Antibody variants against the Fe-S cluster assembly protein HesB

Our target is HesB, a protein associated with iron-sulfur cluster assembly. The site we care about combines one face of a helix with neighboring strands and loops, giving a hydrophobic patch bordered by charged side chains.

Here is the target sequence: MLTLTENASMAVKSIVEQVPDAPQGGLRIRDTGSAETGFELGVSPQPETTDAVVEVEGARVFLDAGAALALDDKILDAQMEQDGSVRFALAVQG

And here is the starting antibody Fv: VH: EVTLKESGPALVKPTQTLTLTCTFSGFSDEYTIDIDGWIRQPPGKALEWLANILGRNYKRYNPSLKNRLTISKDTSKNQVVLTMTNMDPVDTATYYCARLGMFGGGVWGQGTMVTVSS VL: DIQMTQSPSSLSASVGDRVTITCLASEDIDSYLAWYQQKPGKAPKLLIYATSNLQSGVPSRFSGSGSGTDYTLTISSLQPEDFATYYCQQYLYGTSTFGGGTKVEIK

This is the structural model for those sequences.
């Protein structure tokens, strides 16, 4: 199962707070099916019916079927860029 | 580091549509979530927020100007575009684009002066 | 739509004075409040975000406080380079509203 660092959990919650019409929203990760692109991250007001849901301390991450399989052994991390944006990273669990 | 530059017409006539483009250097990939916006300032007056876009699809507009504004983002060109219809001389201002940041660290363009005059 | 009422609209103070600027929001903004400094001819510069977090490179004489609807920027010992106009900004729910500004003049 995908795990989140403390930074990722905080980042996801902060992003979702910017979307007031989605109190149950989260970060959605979609497997694009392309090795070049990898995954697409976006804000979603709710999971799709077949999404896996990972919830850690109020941070919600929705995974499509491909992402759920591909990220089962990964860690989601986040850090703030100098321009105030949030950059996510995926790492292998030790 | 990210820098921002506004471009577009510096002079428009009343009733015309203004289109402004903000070009970002160092724009990031599919793994980055940001919030970008447009703010204007008439000469000698306060800052007035116009519109924001979160990521690629969540748009918010100043309610008093909502029917005149459209914001969009073209990630392939690293650009955020503002369109404002039915320009009037009272819309004469310096227009800024900004990456407003969710955790601080907001970055502003230098601004571009737009004059609306016959 | 959230209204921000900033006061005073202007003030004069001496170098070394403690300066306080306030913003009142028309509804609870949950500490989603930033402060900007703007010098003539320049774009605004972020000083403080989330009510009290100092932006990197901003002198420690600047501080912010508040909650709910009431927010304050304090300059503990005014310096000559602090001559500027200051704006508060709420950023709740992906929107932005700026206060009317406070022009700080150094005597």
């Amino acid at each position: 199962m995908l795990t989140l660092t403390e930074n990722a959990s905080m980042a996801v919650k902060s992003i979702v707070e910017q979307v007031p019409d989605a109190p149950q929203g989260g970060l959605r990760i979609r497997d694009t099916g392309s090795a070049e692109t990898g995954f697409e991250l976006g804000v979603s007001p709710q999971p799709e019916t077949t999404d896996a849901v990972v919830e850690v301390e109020g941070a919600r991450v929705f995974l499509d079927a491909g992402a759920a399989l591909a990220l089962d052994d990964k860690i989601l991390d986040a850090q703030m860029e100098q321009d105030g944006s949030v950059r996510f990273a995926l790492a292998v669990q030790g | 580091e990210v820098t921002l530059k506004e471009s577009g017409p510096a002079l428009v006539k009343p009733t015309q549509t203004l289109t402004l483009t903000c070009t970002f250097s160092g724009f990031s990939d599919e793994y980055t979530i940001d919030i970008d916006g447009w703010i204007r300032q008439p000469p000698g007056k306060a800052l007035e927020w116009l519109a924001n876009i979160l990521g690629r699809n969540y748009k918010r507009y100043n309610p008093s100007l909502k029917n005149r504004l459209t914001i969009s983002k073209d990630t392939s060109k690293n650009q955020v575009v503002l369109t404002m219809t039915n320009m009037d001389p009272v819309d004469t201002a310096t227009y800024y684009c900004a990456r407003l940041g969710m955790f601080g660290g907001g970055v502003w363009g230098q601004g571009t002066m737009v004059t609306v005059s016959s | 739509d959230i209204q921000m009422t900033q006061s005073p609209s202007s003030l004069s103070a001496s170098v070394g004075d403690r300066v306080t600027i306030t913003c009142l929001a028309s509804e609870d903004i949950d500490s989603y409040l930033a402060w900007y400094q703007q010098k003539p001819g320049k774009a605004p510069k972020l000083l403080i975000y989330a009510t009290s977090n100092l932006q990197s490179g901003v002198p420690s004489r600047f501080s912010g406080s508040g909650s709910g609807t009431d927010y304050t920027l304090t300059i503990s010992s005014l310096q000559p380079e602090d001559f500027a106009t200051y704006y508060c900004q709420q950023y709740l729910y992906g929107t932005s509203t700026f206060g009317g500004g406070t022009k700080v003049e150094i005597k």

Every structure and outcome here reflects a computed prediction of the interface, not an experiment. Numbering runs sequentially along each chain, with no antibody scheme. Binder residues are marked heavy or light, and all others belong to the target. Each round is compared with the running best, initially the starting design.

We begin with heavy G105R in CDR-H3, where the glycine only grazes target Gln82, Asp83 and Gly84. Predicted binding is weaker, so the glycine stays. The variant has no reliable pose to inspect, but there may be too little room for a long side chain.

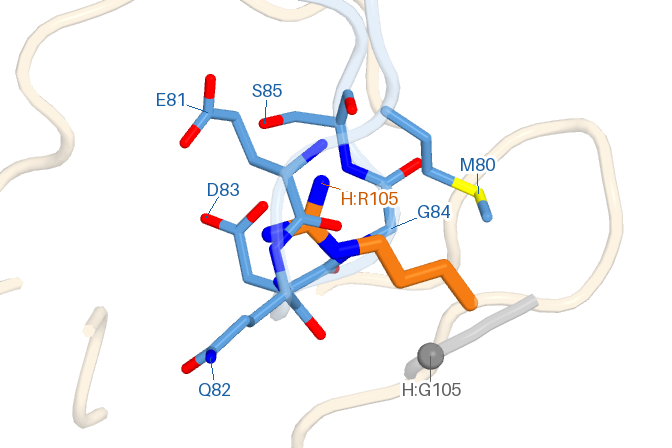
Heavy G105R is overlaid on the earlier pose near target Gln82, Asp83 and Gly84, with the old residue gray, the new one orange and the target blue. Dashes in these pictures mark polar contacts in a single prediction; some don't hold up in repeat predictions, and the text doesn't count them.

Next comes light Y32R in CDR-L1, whose tyrosine hydrogen-bonds to Glu17 on the target helix. Predicted binding is about the same, and the running best stands. Arginine makes a salt bridge with Glu17, while heavy Arg60 loses one with target Asp21, so gains and losses may cancel.

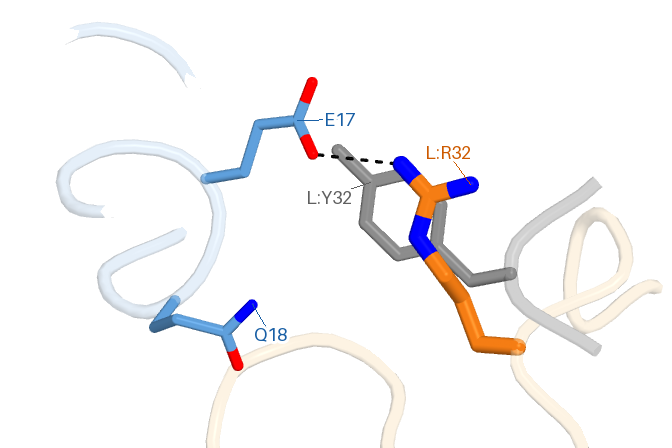
Light Y32R is shown with target Glu17 and Gln18.

Light Y93I changes a CDR-L3 tyrosine that rests against target Pro20. The mutation is predicted to impair binding and is dropped. The complex cannot be placed with confidence; plausibly, a flat aromatic ring covers proline better than a branched side chain does.

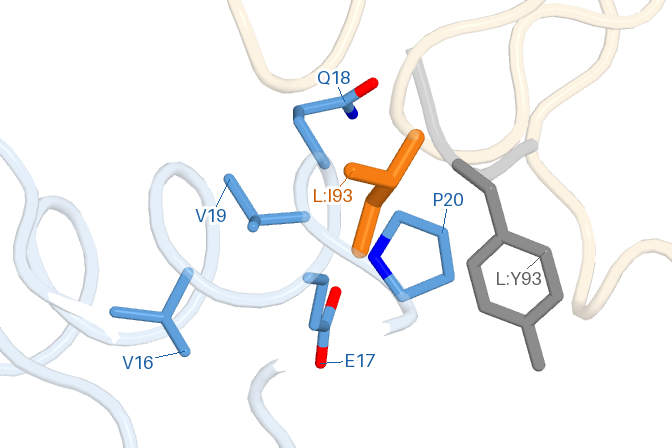
Light Y93I is overlaid on the earlier pose beside target Gln18, Val19 and Pro20.

Heavy D34S, in CDR-H1, replaces an aspartate lying against target Ser85. Predicted binding is far stronger, and this becomes the running best. Serine keeps that contact. Elsewhere, heavy Ile35 meets Gln18, while heavy Tyr31 loses Leu90 and heavy Arg60 loses its bridge to Asp21. Those shifts hardly explain so large a gain. Perhaps serine avoids the cost of partly burying a negative charge not far from target Asp83.

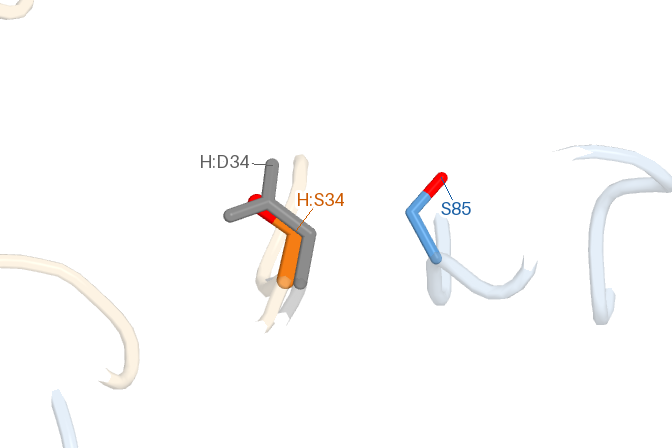
Heavy D34S is shown with target Ser85.

In CDR-H2, heavy L54A shortens a leucine that touches target Val43. The variant is predicted to bind far worse, so we keep leucine. No dependable pose emerges, but alanine probably cannot reach the hydrophobic surface that leucine covers.

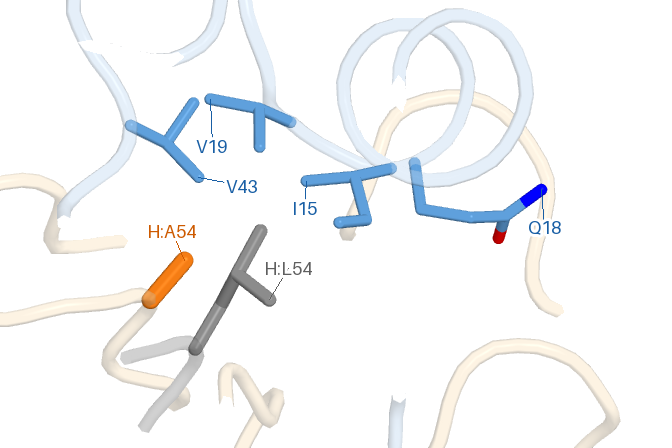
Heavy L54A appears with target Ile15, Gln18, Val19 and Val43.

Now light Y32R is made in the design carrying heavy Ser34, again replacing the tyrosine that hydrogen-bonds to Glu17. Predicted binding is stronger, and the mutation is carried forward. Arginine forms the same salt bridge as before, this time with no contacts lost elsewhere. That may be why the charge pair now pays off: a mutation's value can depend on its background.

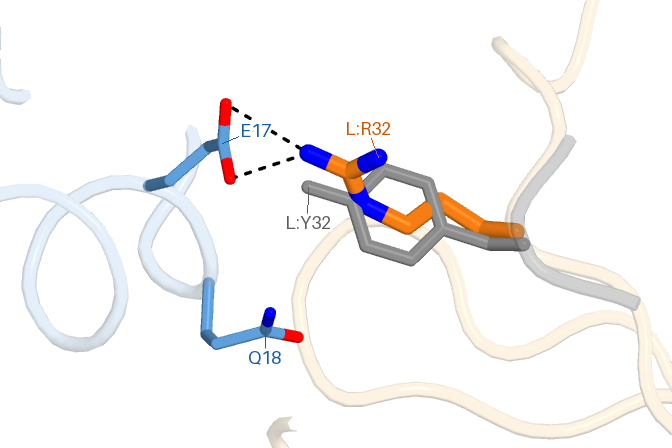
Light Y32R appears beside target Glu17 and Gln18.

Heavy S34M puts a longer side chain where serine touches target Ser85. The calculation strongly disfavors it, and serine stays. Methionine still touches Ser85, but packing is lost between heavy Tyr31 and Phe88, heavy Ile33 and Leu41, and heavy Arg56 and Glu40. Its bulk may push the neighboring surfaces apart. Taken with aspartate, this suggests a position suited to something both small and uncharged.

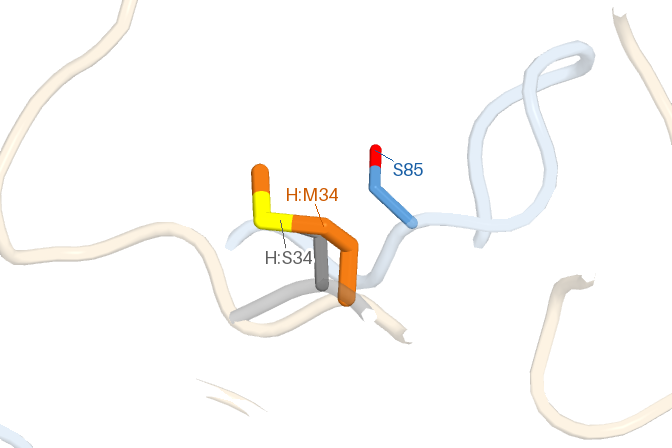
Heavy S34M is drawn against target Ser85.

One position along, heavy I35Y replaces an isoleucine that leans on target Gln18. This variant is predicted to bind worse and is set aside. Tyrosine only brushes Gln18, and heavy Met102 contacts Ser85 in place of heavy Ser34. The ring probably fits poorly and shifts the surrounding loops.

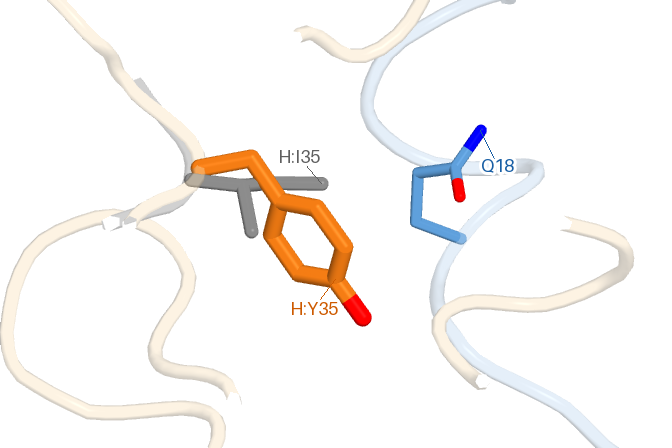
Heavy I35Y is shown with target Gln18.

Heavy F27V alters a CDR-H1 phenylalanine that has no consistent contact with the target. Predicted binding is essentially unchanged, and phenylalanine remains. Valine finds no partner either, which likely explains the indifference.

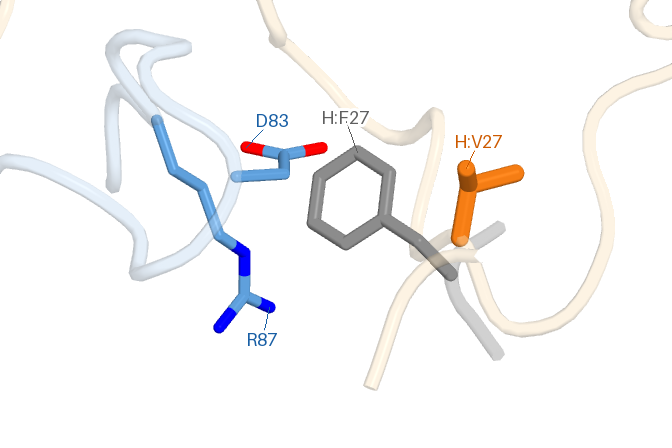
Heavy F27V appears with target Asp83 and Arg87.

Heavy R60E reverses the charge of a CDR-H2 arginine that, in the running best, lies against target Pro20. The calculation has no clear preference, so we keep arginine. Glutamate makes no lasting contact, suggesting that this touch on Pro20 contributes little.

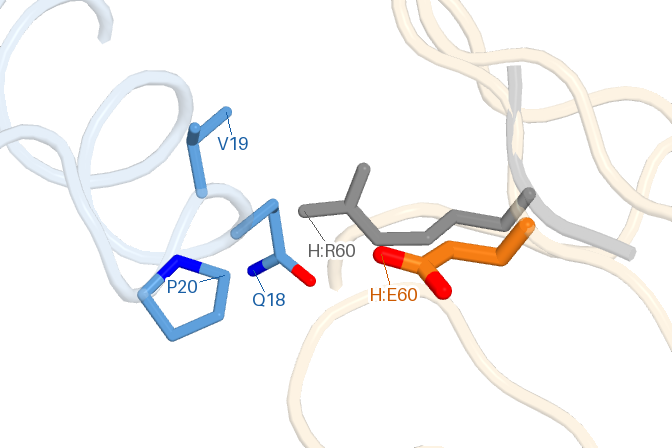
Heavy R60E is drawn near target Gln18, Val19 and Pro20.

Heavy L54Q revisits the CDR-H2 leucine, which now contacts both Ile15 and Val43 on the target. Predicted binding is weaker, and leucine is retained. Glutamine hydrogen-bonds to the backbone of Ile15 but gives up the nonpolar packing. With alanine short and glutamine polar, the likely requirement is reach and hydrophobicity together.

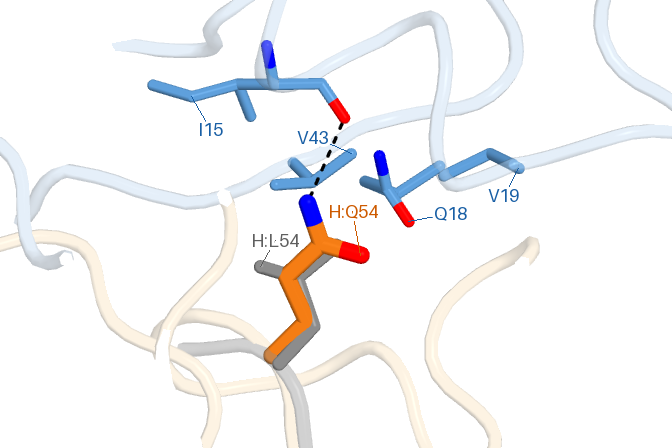
Heavy L54Q is shown among target Ile15, Gln18, Val19 and Val43.

In CDR-H3, heavy F103M replaces a ring nestled against target Ser14, Met80 and Val86. Predicted binding holds about level, and the running best stands. Methionine keeps only Met80, while heavy Leu54 picks up Gln18. A flexible hydrophobic side chain appears to be an adequate substitute.

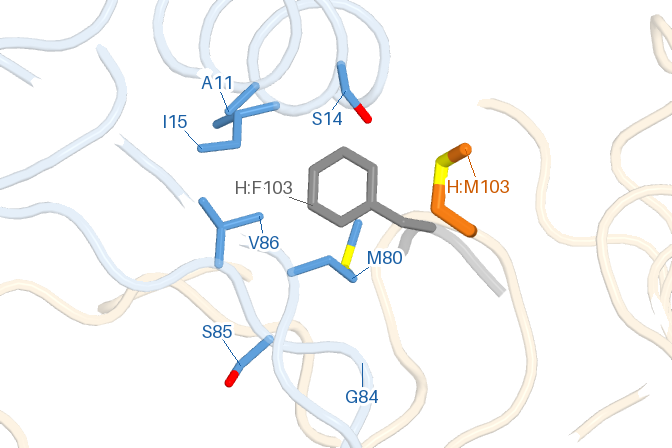
Heavy F103M appears with target Ser14, Met80 and Val86.

Heavy R56Y changes a CDR-H2 arginine that forms a salt bridge with target Glu40 but also sits near target Arg30. The mutation is predicted to improve binding and joins the running best. Tyrosine hydrogen-bonds to Arg28, lies across Arg30, Glu40, Leu41 and Gly42, and makes a backbone-to-backbone hydrogen bond with Leu41. Elsewhere, heavy Ile33 gains Gly42, heavy Leu54 gains Gln18 and heavy Thr75 gains Thr37, while heavy Arg60 leaves Pro20. On this surface of mixed charge, relieving repulsion and adding broad packing probably outweigh the lost salt bridge.

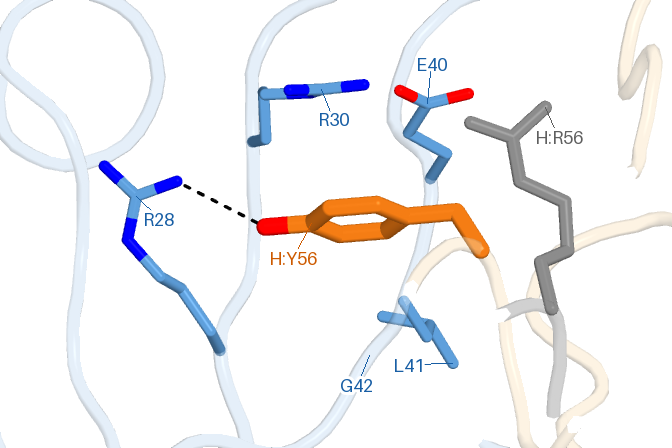
Heavy R56Y is shown with target Arg28, Arg30, Glu40, Leu41 and Gly42.

Back in CDR-H1, heavy E30Y replaces a glutamate that just skims target Arg87 and Phe88. The variant is predicted to bind about equally well and is not adopted. Tyrosine settles on no target residue, so the ring seems to have little to work with.

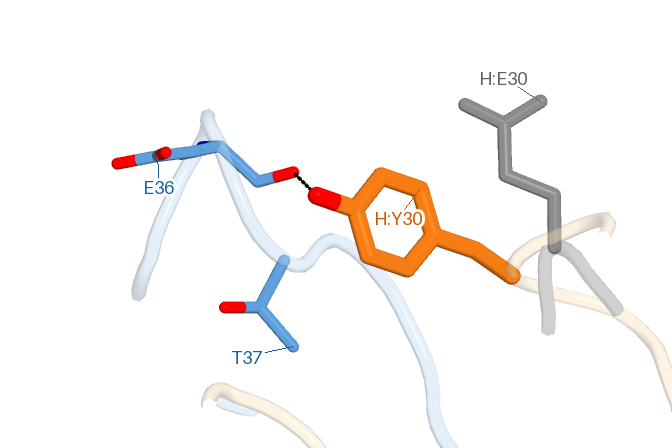
Heavy E30Y is drawn with target Glu36 and Thr37.

Heavy I33V trims a CDR-H1 isoleucine that sits among target Ile15, Leu41, Gly42 and Phe88 and shares a backbone hydrogen bond with Val86. There is little change in predicted binding, and isoleucine stays. Valine preserves everything except the Gly42 contact, apparently filling enough of the hydrophobic patch.

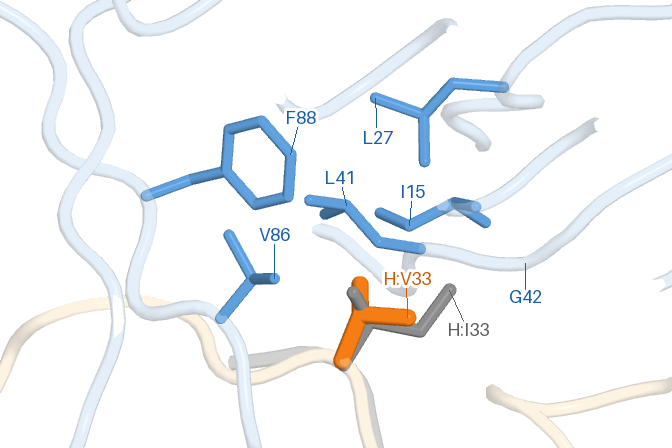
Heavy I33V appears among target Ile15, Leu41, Gly42, Val86 and Phe88.

Heavy Y58L swaps out a CDR-H2 tyrosine resting on target Val19 and Val43. The calculation treats the two designs about alike, so tyrosine remains. Leucine touches Gln18 and Val19, heavy Arg60 gains a hydrogen bond to the Gln18 backbone, and light Arg32 regains its Glu17 salt bridge, which has lapsed in the running best. These gains may offset the loss of Val43.

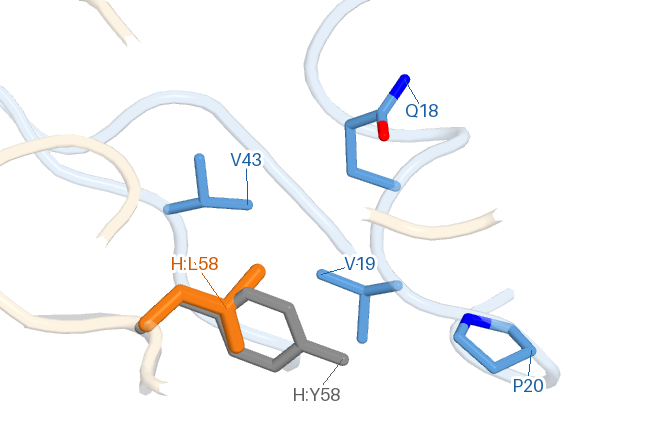
Heavy Y58L is shown beside target Gln18, Val19 and Val43.

Heavy F27W enlarges the CDR-H1 phenylalanine, which still lacks a regular target partner. Predicted binding is much the same, and we leave the mutation behind. Tryptophan reaches Glu81, and heavy Asp29 forms a salt bridge with Arg87. These added contacts may be too exposed to solvent to matter much.

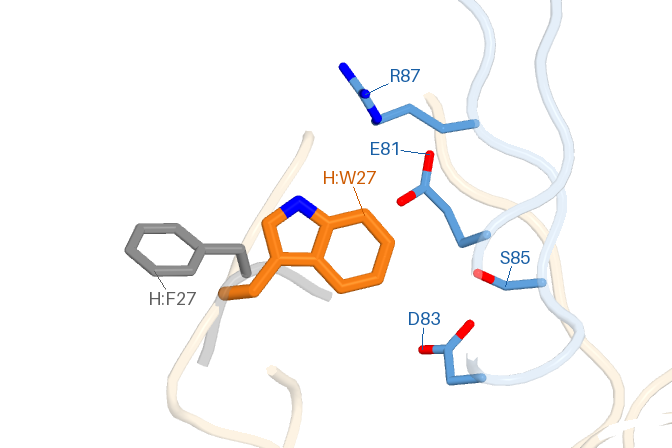
Heavy F27W is drawn with target Glu81, Asp83, Ser85 and Arg87.

Heavy M102W replaces a CDR-H3 methionine lying against Ile15 and Gln18 on the target helix. The predicted effect on binding is neutral, so methionine stays. Tryptophan keeps both contacts and adds Ser85, Val86 and a backbone hydrogen bond with Gly84. Other binder residues gain contacts around Glu17, Gln18 and Pro20, though heavy Leu54 loses Gln18. The contacts alone do not explain why this richer interface fares no better.

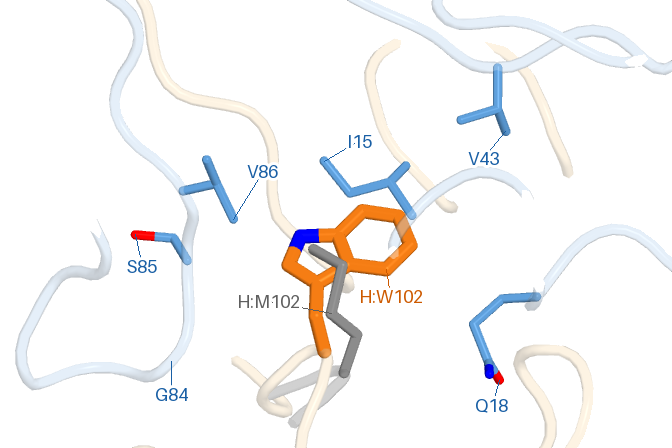
Heavy M102W appears with target Ile15, Gln18, Gly84, Ser85 and Val86.

The best design overall is therefore heavy D34S + heavy R56Y + light Y32R. It is predicted to bind far better than the start, and its interface is modelled with confidence.

Here is its sequence: VH: EVTLKESGPALVKPTQTLTLTCTFSGFSDEYTISIDGWIRQPPGKALEWLANILGYNYKRYNPSLKNRLTISKDTSKNQVVLTMTNMDPVDTATYYCARLGMFGGGVWGQGTMVTVSS VL: DIQMTQSPSSLSASVGDRVTITCLASEDIDSRLAWYQQKPGKAPKLLIYATSNLQSGVPSRFSGSGSGTDYTLTISSLQPEDFATYYCQQYLYGTSTFGGGTKVEIK

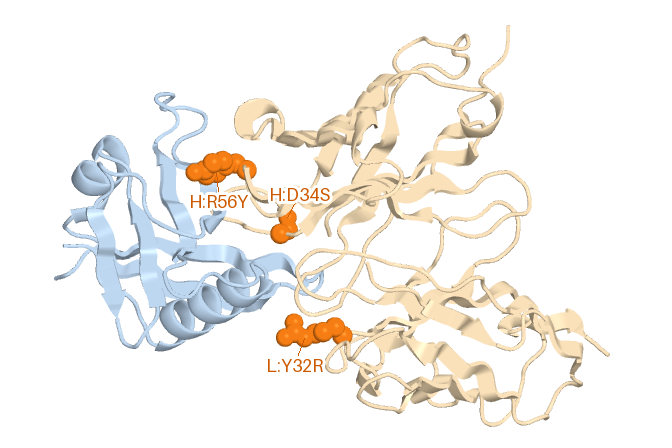
The whole final complex shows the target in pale blue and the binder in pale orange, with side chains that differ from the start as orange spheres.

So what does HesB want from a binder? The predictions favor a hydrophobic center, with heavy Ile33 and heavy Leu54 covering target Ile15, Leu41, Val43 and Phe88, and heavy Met102 and heavy Phe103 against the helix. Backbone hydrogen bonds tie heavy Tyr31 and heavy Ile33 to Phe88 and Val86, and heavy Arg99 pairs with Asp83, though no round tests those bonds directly. Hydrophobic substitutes are tolerated at heavy positions 33, 58, 102 and 103.

Around that center, the predictions favor a small neutral residue at heavy 34, a tyrosine at heavy 56 across the mixed charges of Arg28, Arg30 and Glu40, and a tyrosine at light 93 against Pro20. Arginine at light 32 is favored once heavy Ser34 is present, although its bridge to Glu17 comes and goes and is absent from the final model. The mutations tried at heavy 27, 30 and 60 make little difference. What the predictions advise against is negative charge or bulk at heavy 34, a short or polar residue at heavy 54, a large ring at heavy 35, isoleucine at light 93, and arginine in place of heavy Gly105.